# Changing a nanobody against ribosomal protein eL31

The starting design was a 118-residue nanobody that sat against two acidic loops of large ribosomal subunit protein eL31, from a Thermoproteota archaeon. Structures and outcomes here were computed rather than measured, so every effect on binding is at best a plausible prediction.

Target: MSVVAKIVREFVFRIGTTVRVKYPRKKRAARTAKLIKERVKRHMKLDEAVKVIMHPELNALIWSRGAENPPRTIKVRAEYDEEEGLVKILPAH

Starting nanobody: QVQLVESGGGLVQAGGSLRLSCAASGSTSSIVAMGWYRQAPGKERELVAAIYRSGRNTYYADSVKGRFTISRDNAKNTVYLQMNSLKPEDTAVYYCAARLRGQYPPYWGQGTQVTVSS

Here is the predicted structure of the unmutated complex.
Amino acid sequence: MSVVAKIVREFVFRIGTTVRVKYPRKKRAARTAKLIKERVKRHMKLDEAVKVIMHPELNALIWSRGAENPPRTIKVRAEYDEEEGLVKILPAH
Amino acid sequence: QVQLVESGGGLVQAGGSLRLSCAASGSTSSIVAMGWYRQAPGKERELVAAIYRSGRNTYYADSVKGRFTISRDNAKNTVYLQMNSLKPEDTAVYYCAARLRGQYPPYWGQGTQVTVSS
């Protein structure tokens, strides 16, 4: 069994204003999560065949203050496994 | 450098089957995924099916799920697209594509025409 290095990128998303202007208050956390997935796929040029996995810790961070108050700025680490066709998105410090 | 050679296209009546083949040659050890795109006249090229090197992840467009099956012969660096229950809307040029590790644009084959008549 061989181990192949994953492609790792870190992003800082400043999305608090976008989410709060465009979406209902009760949907802010869900839309934050969706937007992070969309932006990671766009920035890493991943096609629609790539499966996106949100790490439970990242999801917990987004929802930690309820649906209406997600973090306004969030740093993530995206780990793309080209051979599996999947990207895992984790919180970064 | 990778070359892709498609075969198996043609004319078939609705409800029929075709099997497309794509043989990869050259620096094939760097291939991490292979797949099939199609483009009908006046439409954008769309991803139809893909298979990743691990073999654990396959992808199918919603329009072909349950009718098309992608498979890979690891020893021959060849991928196949079995197309069953063909419909006239499946008419298109089908392109084989190979994605290499760390590289953005995939390599493309020249395309093979599939025409499904009613």
């Amino acid at each position: 069994m061989s181990v192949v290095a994953k492609i790792v990128r870190e992003f800082v998303f400043r999305i608090g204003t976008t989410v709060r202007v465009k979406y209902p208050r009760k949907k802010r956390a869900a839309r934050t999560a969706k937007l992070i997935k969309e932006r990671v796929k766009r920035h890493m040029k991943l096609d629609e065949a790539v499966k996106v996995i949100m790490h439970p810790e990242l999801n917990a961070l987004i929802w930690s203050r309820g649906a209406e108050n997600p973090p306004r700025t969030i740093k993530v680490r995206a780990e793309y496994d080209e051979e599996e066709g999947l990207v895992k998105i984790l919180p970064a410090h | 450098q990778v070359q892709l050679v498609e075969s198996g296209g043609g004319l078939v009546q609705a409800g029929g089957s075709l099997r497309l083949s794509c043989a990869a040659s050259g620096s094939t050890s760097s291939i991490v995924a292979m797949g099939w795109y199609r483009q009908a006249p006046g439409k954008e090229r769309e991803l139809v099916a893909a298979i990743y090197r691990s073999g654990r992840n396959t992808y199918y467009a919603d329009s072909v799920k349950g009718r098309f099956t992608i498979s890979r012969d690891n020893a021959k660096n060849t991928v196949y697209l079995q197309m069953n229950s063909l419909k006239p809307e499946d008419t298109a040029v089908y392109y084989c594509a190979a994605r290499l590790r760390g590289q953005y644009p995939p390599y493309w084959g020249q395309g093979t025409q599939v025409t499904v008549s009613s």

Numbering is sequential along each chain. CDR2 made most of the contacts, spanning the target's E48–K51 stretch and its E83–G85 turn. CDR1 rested on target E82 and E83, CDR3 reached those residues and K45, and framework L47 leaned on target E48. Each design was compared with its parent, the best design up to that point.

## Y52N and R56N

Making Y52N and R56N together in CDR2 left predicted binding about the same. Y52 had packed against target A49 and E83–G85, whereas N52 hydrogen-bonded to the E83 backbone. Position 56 traded its salt bridge with target E84 for a hydrogen bond. Binder R53 and S54 lost contacts, perhaps offset by a new bond from framework Y37 to target D47. The parent stayed.

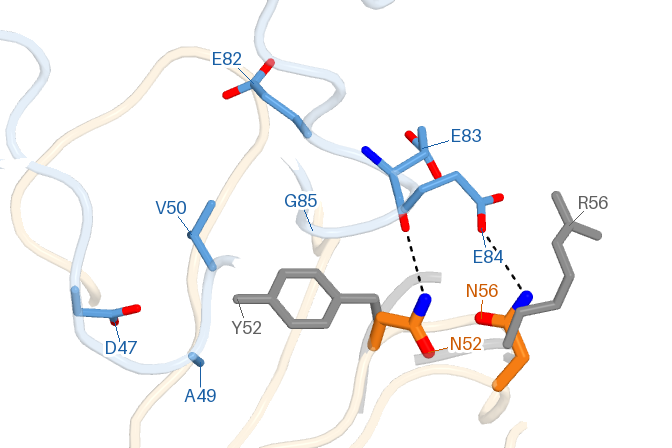
Y52N and R56N near target A49 and E82–G85, with old side chains gray, new ones orange and target residues blue. The close-ups each come from a single predicted structure, whose polar contacts are dashed; the text follows the consensus of the predictions, so the two can differ.

## N57E

The CDR2 change N57E was predicted to bind more weakly. N57 had hydrogen-bonded to target K51 and the backbone of E84 and G85, but the variant could not be placed reliably. Glutamate might suit the lysine, yet it cannot donate hydrogen bonds as an amide does, and it brings negative charge toward an acidic turn.

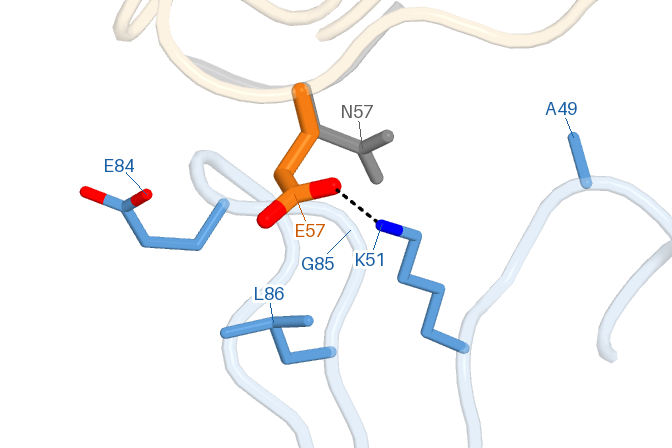
N57E beside target K51, E84 and G85.

## Y59N

With Y59N, at the end of CDR2, the design was inferior by the score. The tyrosine had lain against target E48 and A49. No dependable pose emerged with asparagine, which may be too short to cover that surface.

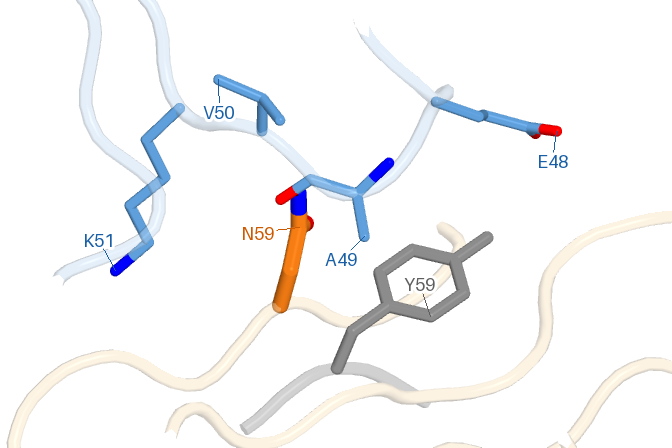
Y59N with target E48–K51.

## Y59V

Y59V was predicted to bind worse than the parent, and its placement was also uncertain. Since both a polar and a nonpolar short residue fell behind, reach toward target E48 and A49 probably mattered more than polarity.

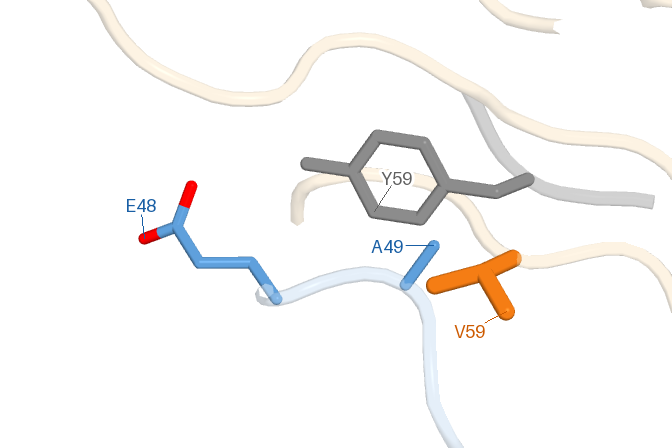
Y59V next to target E48 and A49.

## Y52K and T58E

Pairing Y52K with T58E in CDR2 gave a design predicted to bind far more weakly. Y52 had packed between the target loops, T58 had only grazed target K51, and the new model gave no trustworthy contacts. Putting a charge into the packing site may have been costly, but the two effects could not be separated.

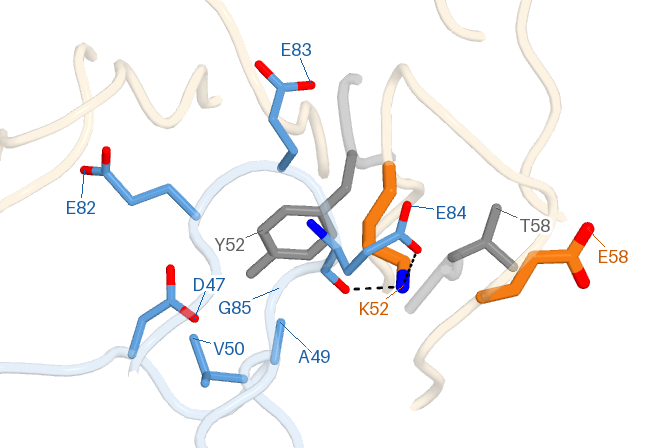
Y52K and T58E, with target D47, A49, V50 and E82–G85.

## Y52L

Y52L alone was about level by the score and was not kept. Leucine retained the tyrosine's contacts with target A49 and G85 and picked up V50, but gave up E83 and E84. Binder A33 now met target D47, while binder V32, R53 and S54 lost contacts with target E82 or E83. An aromatic ring was apparently dispensable here.

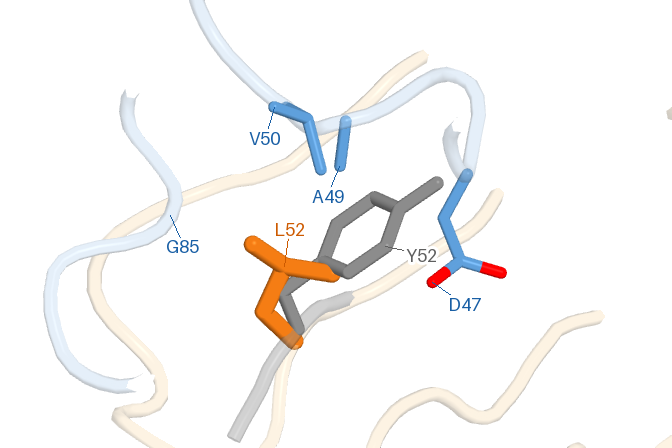
Y52L near target D47, A49, V50 and G85, with the old binder laid onto the new pose.

## R99Y

In CDR3, R99Y made the design inferior by the score. R99 had merely brushed target K45, D47 and Y80, and the variant had no well-defined pose, so the contacts explained little. Its positive charge may have helped near this acidic surface.

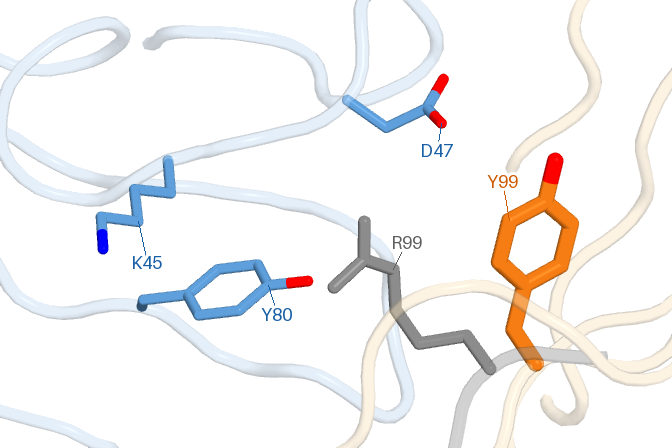
R99Y among target K45, D47 and Y80.

## Y52G and R53K

Predicted binding was worse with Y52G and R53K in CDR2, and the model did not settle on a placement. Glycine removed the side chain that had packed on target A49 and E83–G85. Lysine kept the charge with which R53 had paired with target E83, but lacked arginine's broad, flat tip. Either could have contributed.

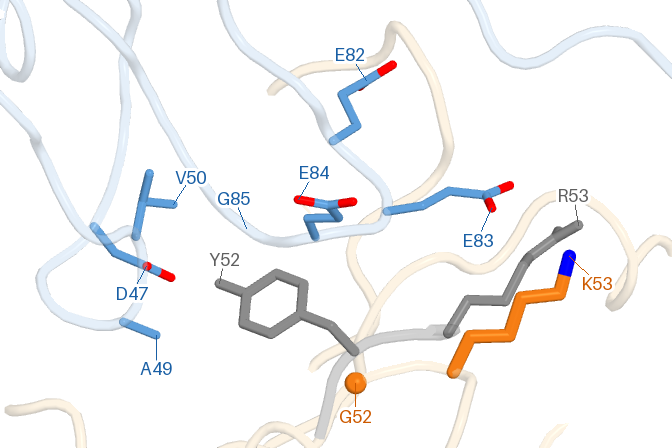
Y52G and R53K, with target A49, V50 and E82–G85.

## R99I and G102Y

The CDR3 pair R99I and G102Y was predicted to bind more weakly, again without a reliable pose. Isoleucine removed the charge near target D47, while tyrosine added bulk where the G102 backbone had bonded to target E82. This fitted a role for R99 without isolating it.

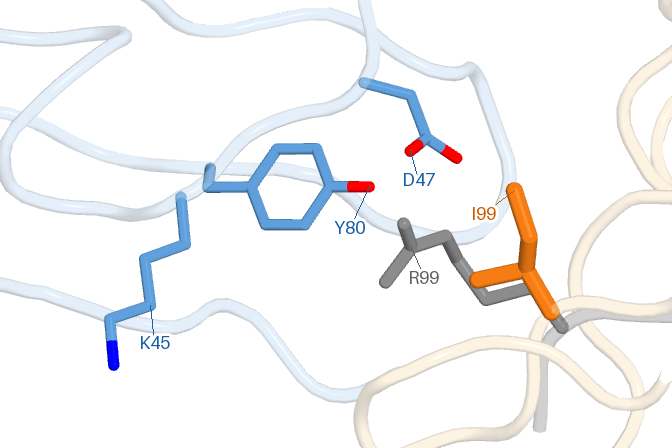
R99I with target K45, D47 and Y80.

## A33L

A33L, in CDR1, was predicted to bind more tightly and became the new parent. Alanine had made no consistent contact, whereas leucine reached target D47 and packed against it. Binder R99 also settled against D47 and formed a salt bridge with target E82, and binder Y52 gained target V50, although Y59 lost its packing on target E48. The larger side chain probably filled a gap and steadied its neighbors.

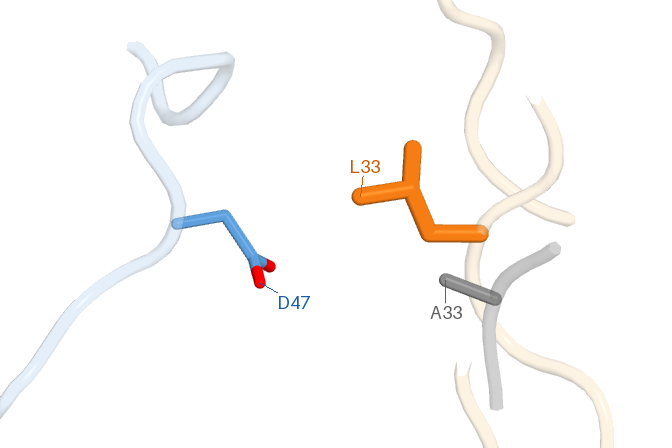
A33L beside target D47.

## V32T and G102S

V32T in CDR1, combined with G102S in CDR3, was inferior by the score. T32 packed on target E82 as valine had, and S102 added a side-chain hydrogen bond to E82 while keeping the backbone one. However, binder R99 lost its salt bridge to that glutamate, and binder Y52 lost its hydrogen bond to target D47 and its packing on V50. The local gain apparently did not cover these losses.

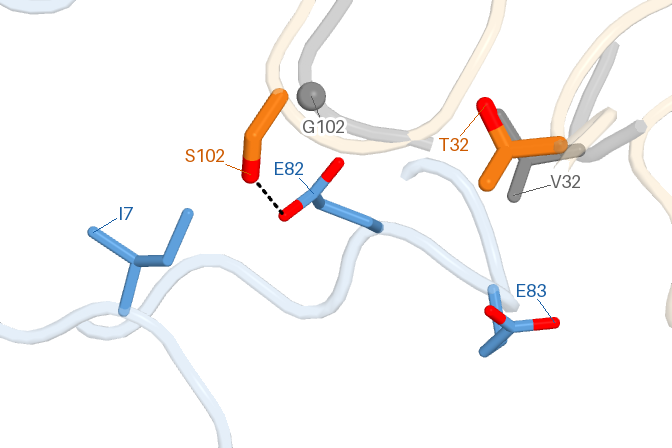
V32T and G102S near target I7, E82 and E83.

## Y59I and G102R

Y59I and G102R together were predicted to bind much worse. In the parent, Y59 had hydrogen-bonded to target E48 and packed on A49, and the G102 backbone had bonded to target E82. The variant's pose was too uncertain to read. Isoleucine resembled the unfavorable valine at 59, though arginine may also have crowded CDR3.

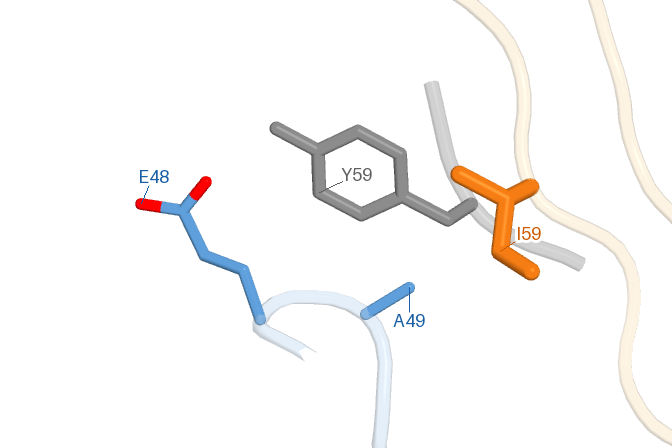
Y59I next to target E48 and A49.

## Y52F and P106Y

With Y52F in CDR2 and P106Y in CDR3, the design was far superior by the score, and both changes were carried forward. F52 kept the packing on target A49, V50, E84 and G85 but let go of D47. Y106 packed on that aspartate and hydrogen-bonded to it, where proline had made no lasting contact. In effect, the hydroxyl serving D47 moved from one loop to another.

Binder V32, R53 and S54 gained contacts with target E83, while the salt bridges from binder R53 to E83 and binder R99 to E82 disappeared. This comparison could not divide the credit between the two changes.

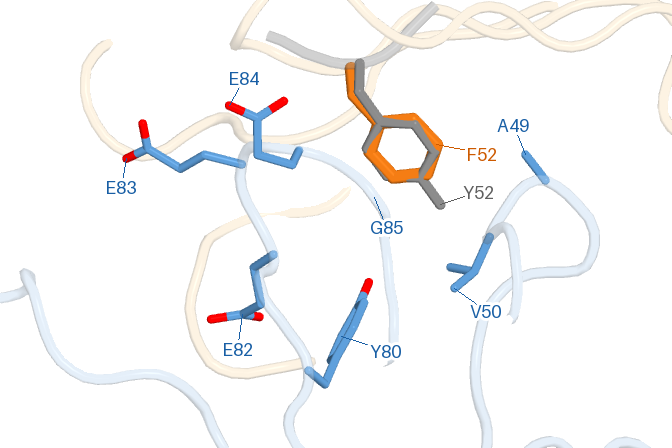
Y52F with target A49, V50, Y80 and E82–G85.

## T58W

T58W made no appreciable difference to predicted binding and was not adopted. Both residues hydrogen-bonded to target K51 through their own backbone, and the large indole added no contact, presumably because it pointed away.

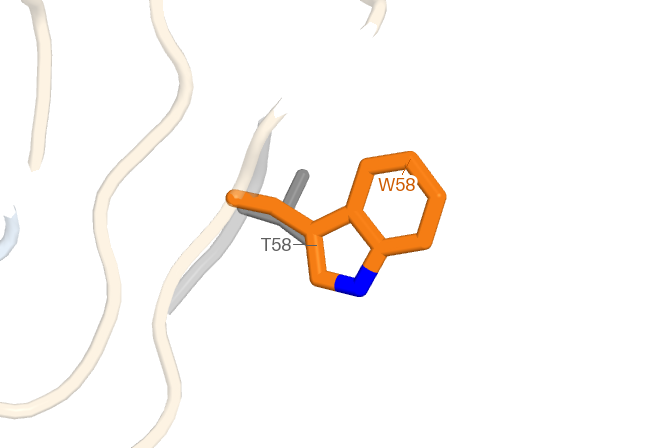
T58W, with no target residue close enough to be drawn.

## L33T

Predicted binding weakened with L33T. Leucine had packed on target D47, which threonine hardly reached. Binder V32 also lost target E83, although binder R53 regained its salt bridge there. Together with the earlier alanine, this suggested that position 33 benefited from leucine's length and nonpolar bulk.

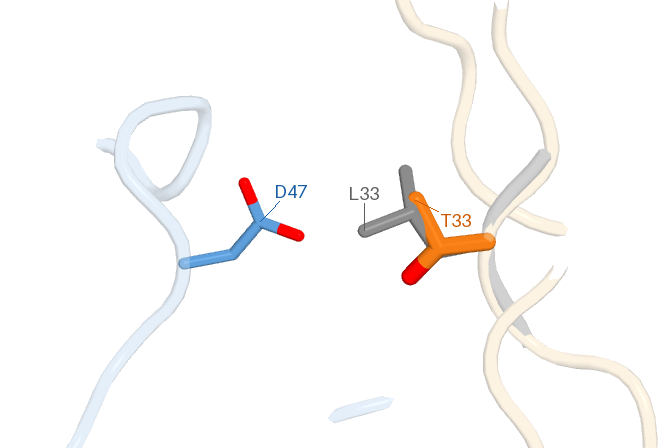
L33T beside target D47.

## Y59K and G102N

The design with Y59K and G102N was comparable by the score, so the parent stayed. K59 still packed on target A49 but lost the tyrosine's packing and hydrogen bond with E48. N102 preserved the backbone bond to target E82. Lysine's long chain may have supplied the reach that shorter residues lacked, and glycine was evidently not essential at 102.

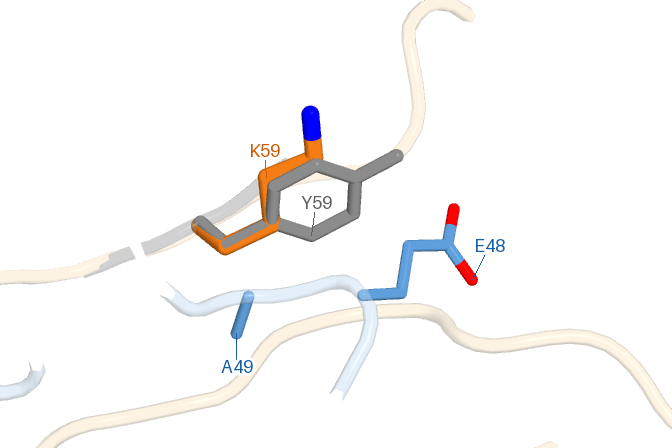
Y59K near target E48 and A49.

## F52N and S54N

Introducing F52N and S54N produced a design predicted to bind far worse, with no credible pose. F52 had packed across both target loops, and S54 had hydrogen-bonded to the target's E83 backbone and to E84. N52 had been tolerated earlier alongside R56N, so the cost may have come from enlarging S54, or from the altered parent depending more on the ring.

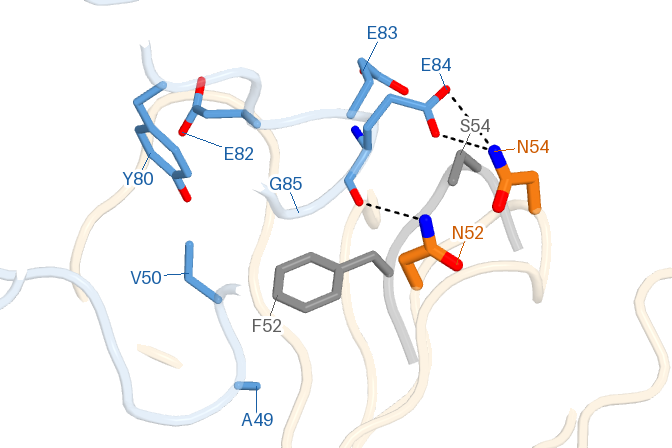
F52N and S54N, with target A49, V50, Y80 and E82–G85.

## Y106F

Y106F was predicted to bind more weakly. Without the hydroxyl, the hydrogen bond to target D47 vanished and the ring only skimmed that residue. Binder Y104 gained packing on target K45, but binder V32, Y59 and Q103 each lost a contact. The hydroxyl probably anchored the ring and helped position CDR3.

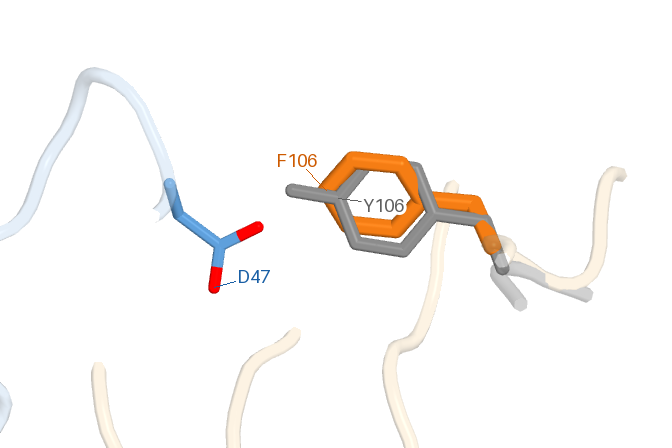
Y106F beside target D47.

## F52V and R53K

Combining F52V with R53K was inferior by the score. Valine kept target A49, E84 and G85 but no longer reached V50. K53 formed a salt bridge with target E83 in place of arginine's backbone-to-backbone bond, and binder N57 and Y59 lost their hydrogen bonds to target K51 and E48. A looser CDR2 fit was plausible, though neither change was isolated.

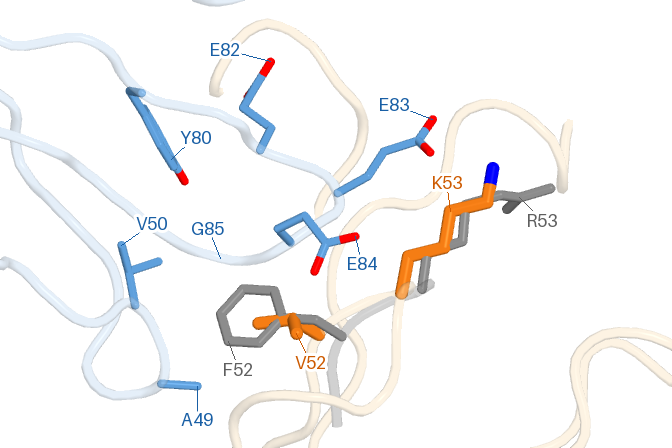
F52V and R53K, with target A49, V50, Y80 and E82–G85.

## The resulting design

The best design carried A33L, Y52F and P106Y. It was predicted to bind far better than the starting nanobody, with moderate confidence in the modelled interface.

Final nanobody: QVQLVESGGGLVQAGGSLRLSCAASGSTSSIVLMGWYRQAPGKERELVAAIFRSGRNTYYADSVKGRFTISRDNAKNTVYLQMNSLKPEDTAVYYCAARLRGQYPYYWGQGTQVTVSS

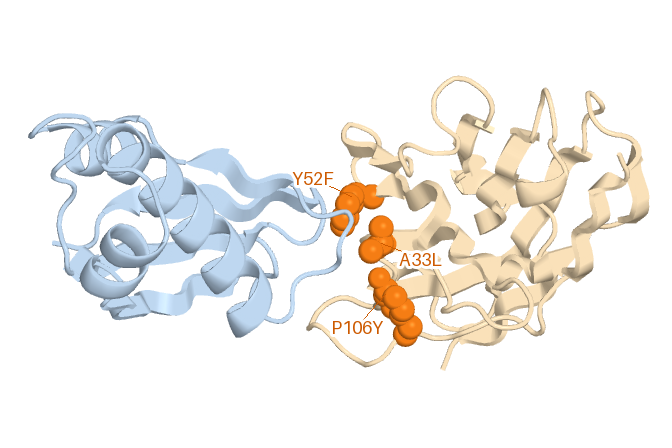
The final complex, with the target pale blue, the binder pale orange and side chains that differ from the start as orange spheres.

## What this target wants

The predictions favored surrounding target D47 with three kinds of binder side chain: nonpolar leucine at 33, tyrosine with its hydroxyl at 106, and arginine at 99, which ended up forming a salt bridge with it.

In CDR2, they favored a sizable, uncharged residue at 52 against target A49, V50 and G85, the amide of N57 between target K51 and the turn's backbone, and a long side chain at 59 over target A49. Binder R53, S54, R56 and R101 held target E83 and E84, though none was changed alone. Positions 58 and 102 bonded through their backbones and tolerated tryptophan and asparagine, respectively.

The predictions argued against an acid at 57, short or β-branched residues at 59, shrinking L33, replacing R99 and removing the Y106 hydroxyl. Bulky residues at 102 and a larger one at 54 were also suspect, but appeared only in combination with other changes.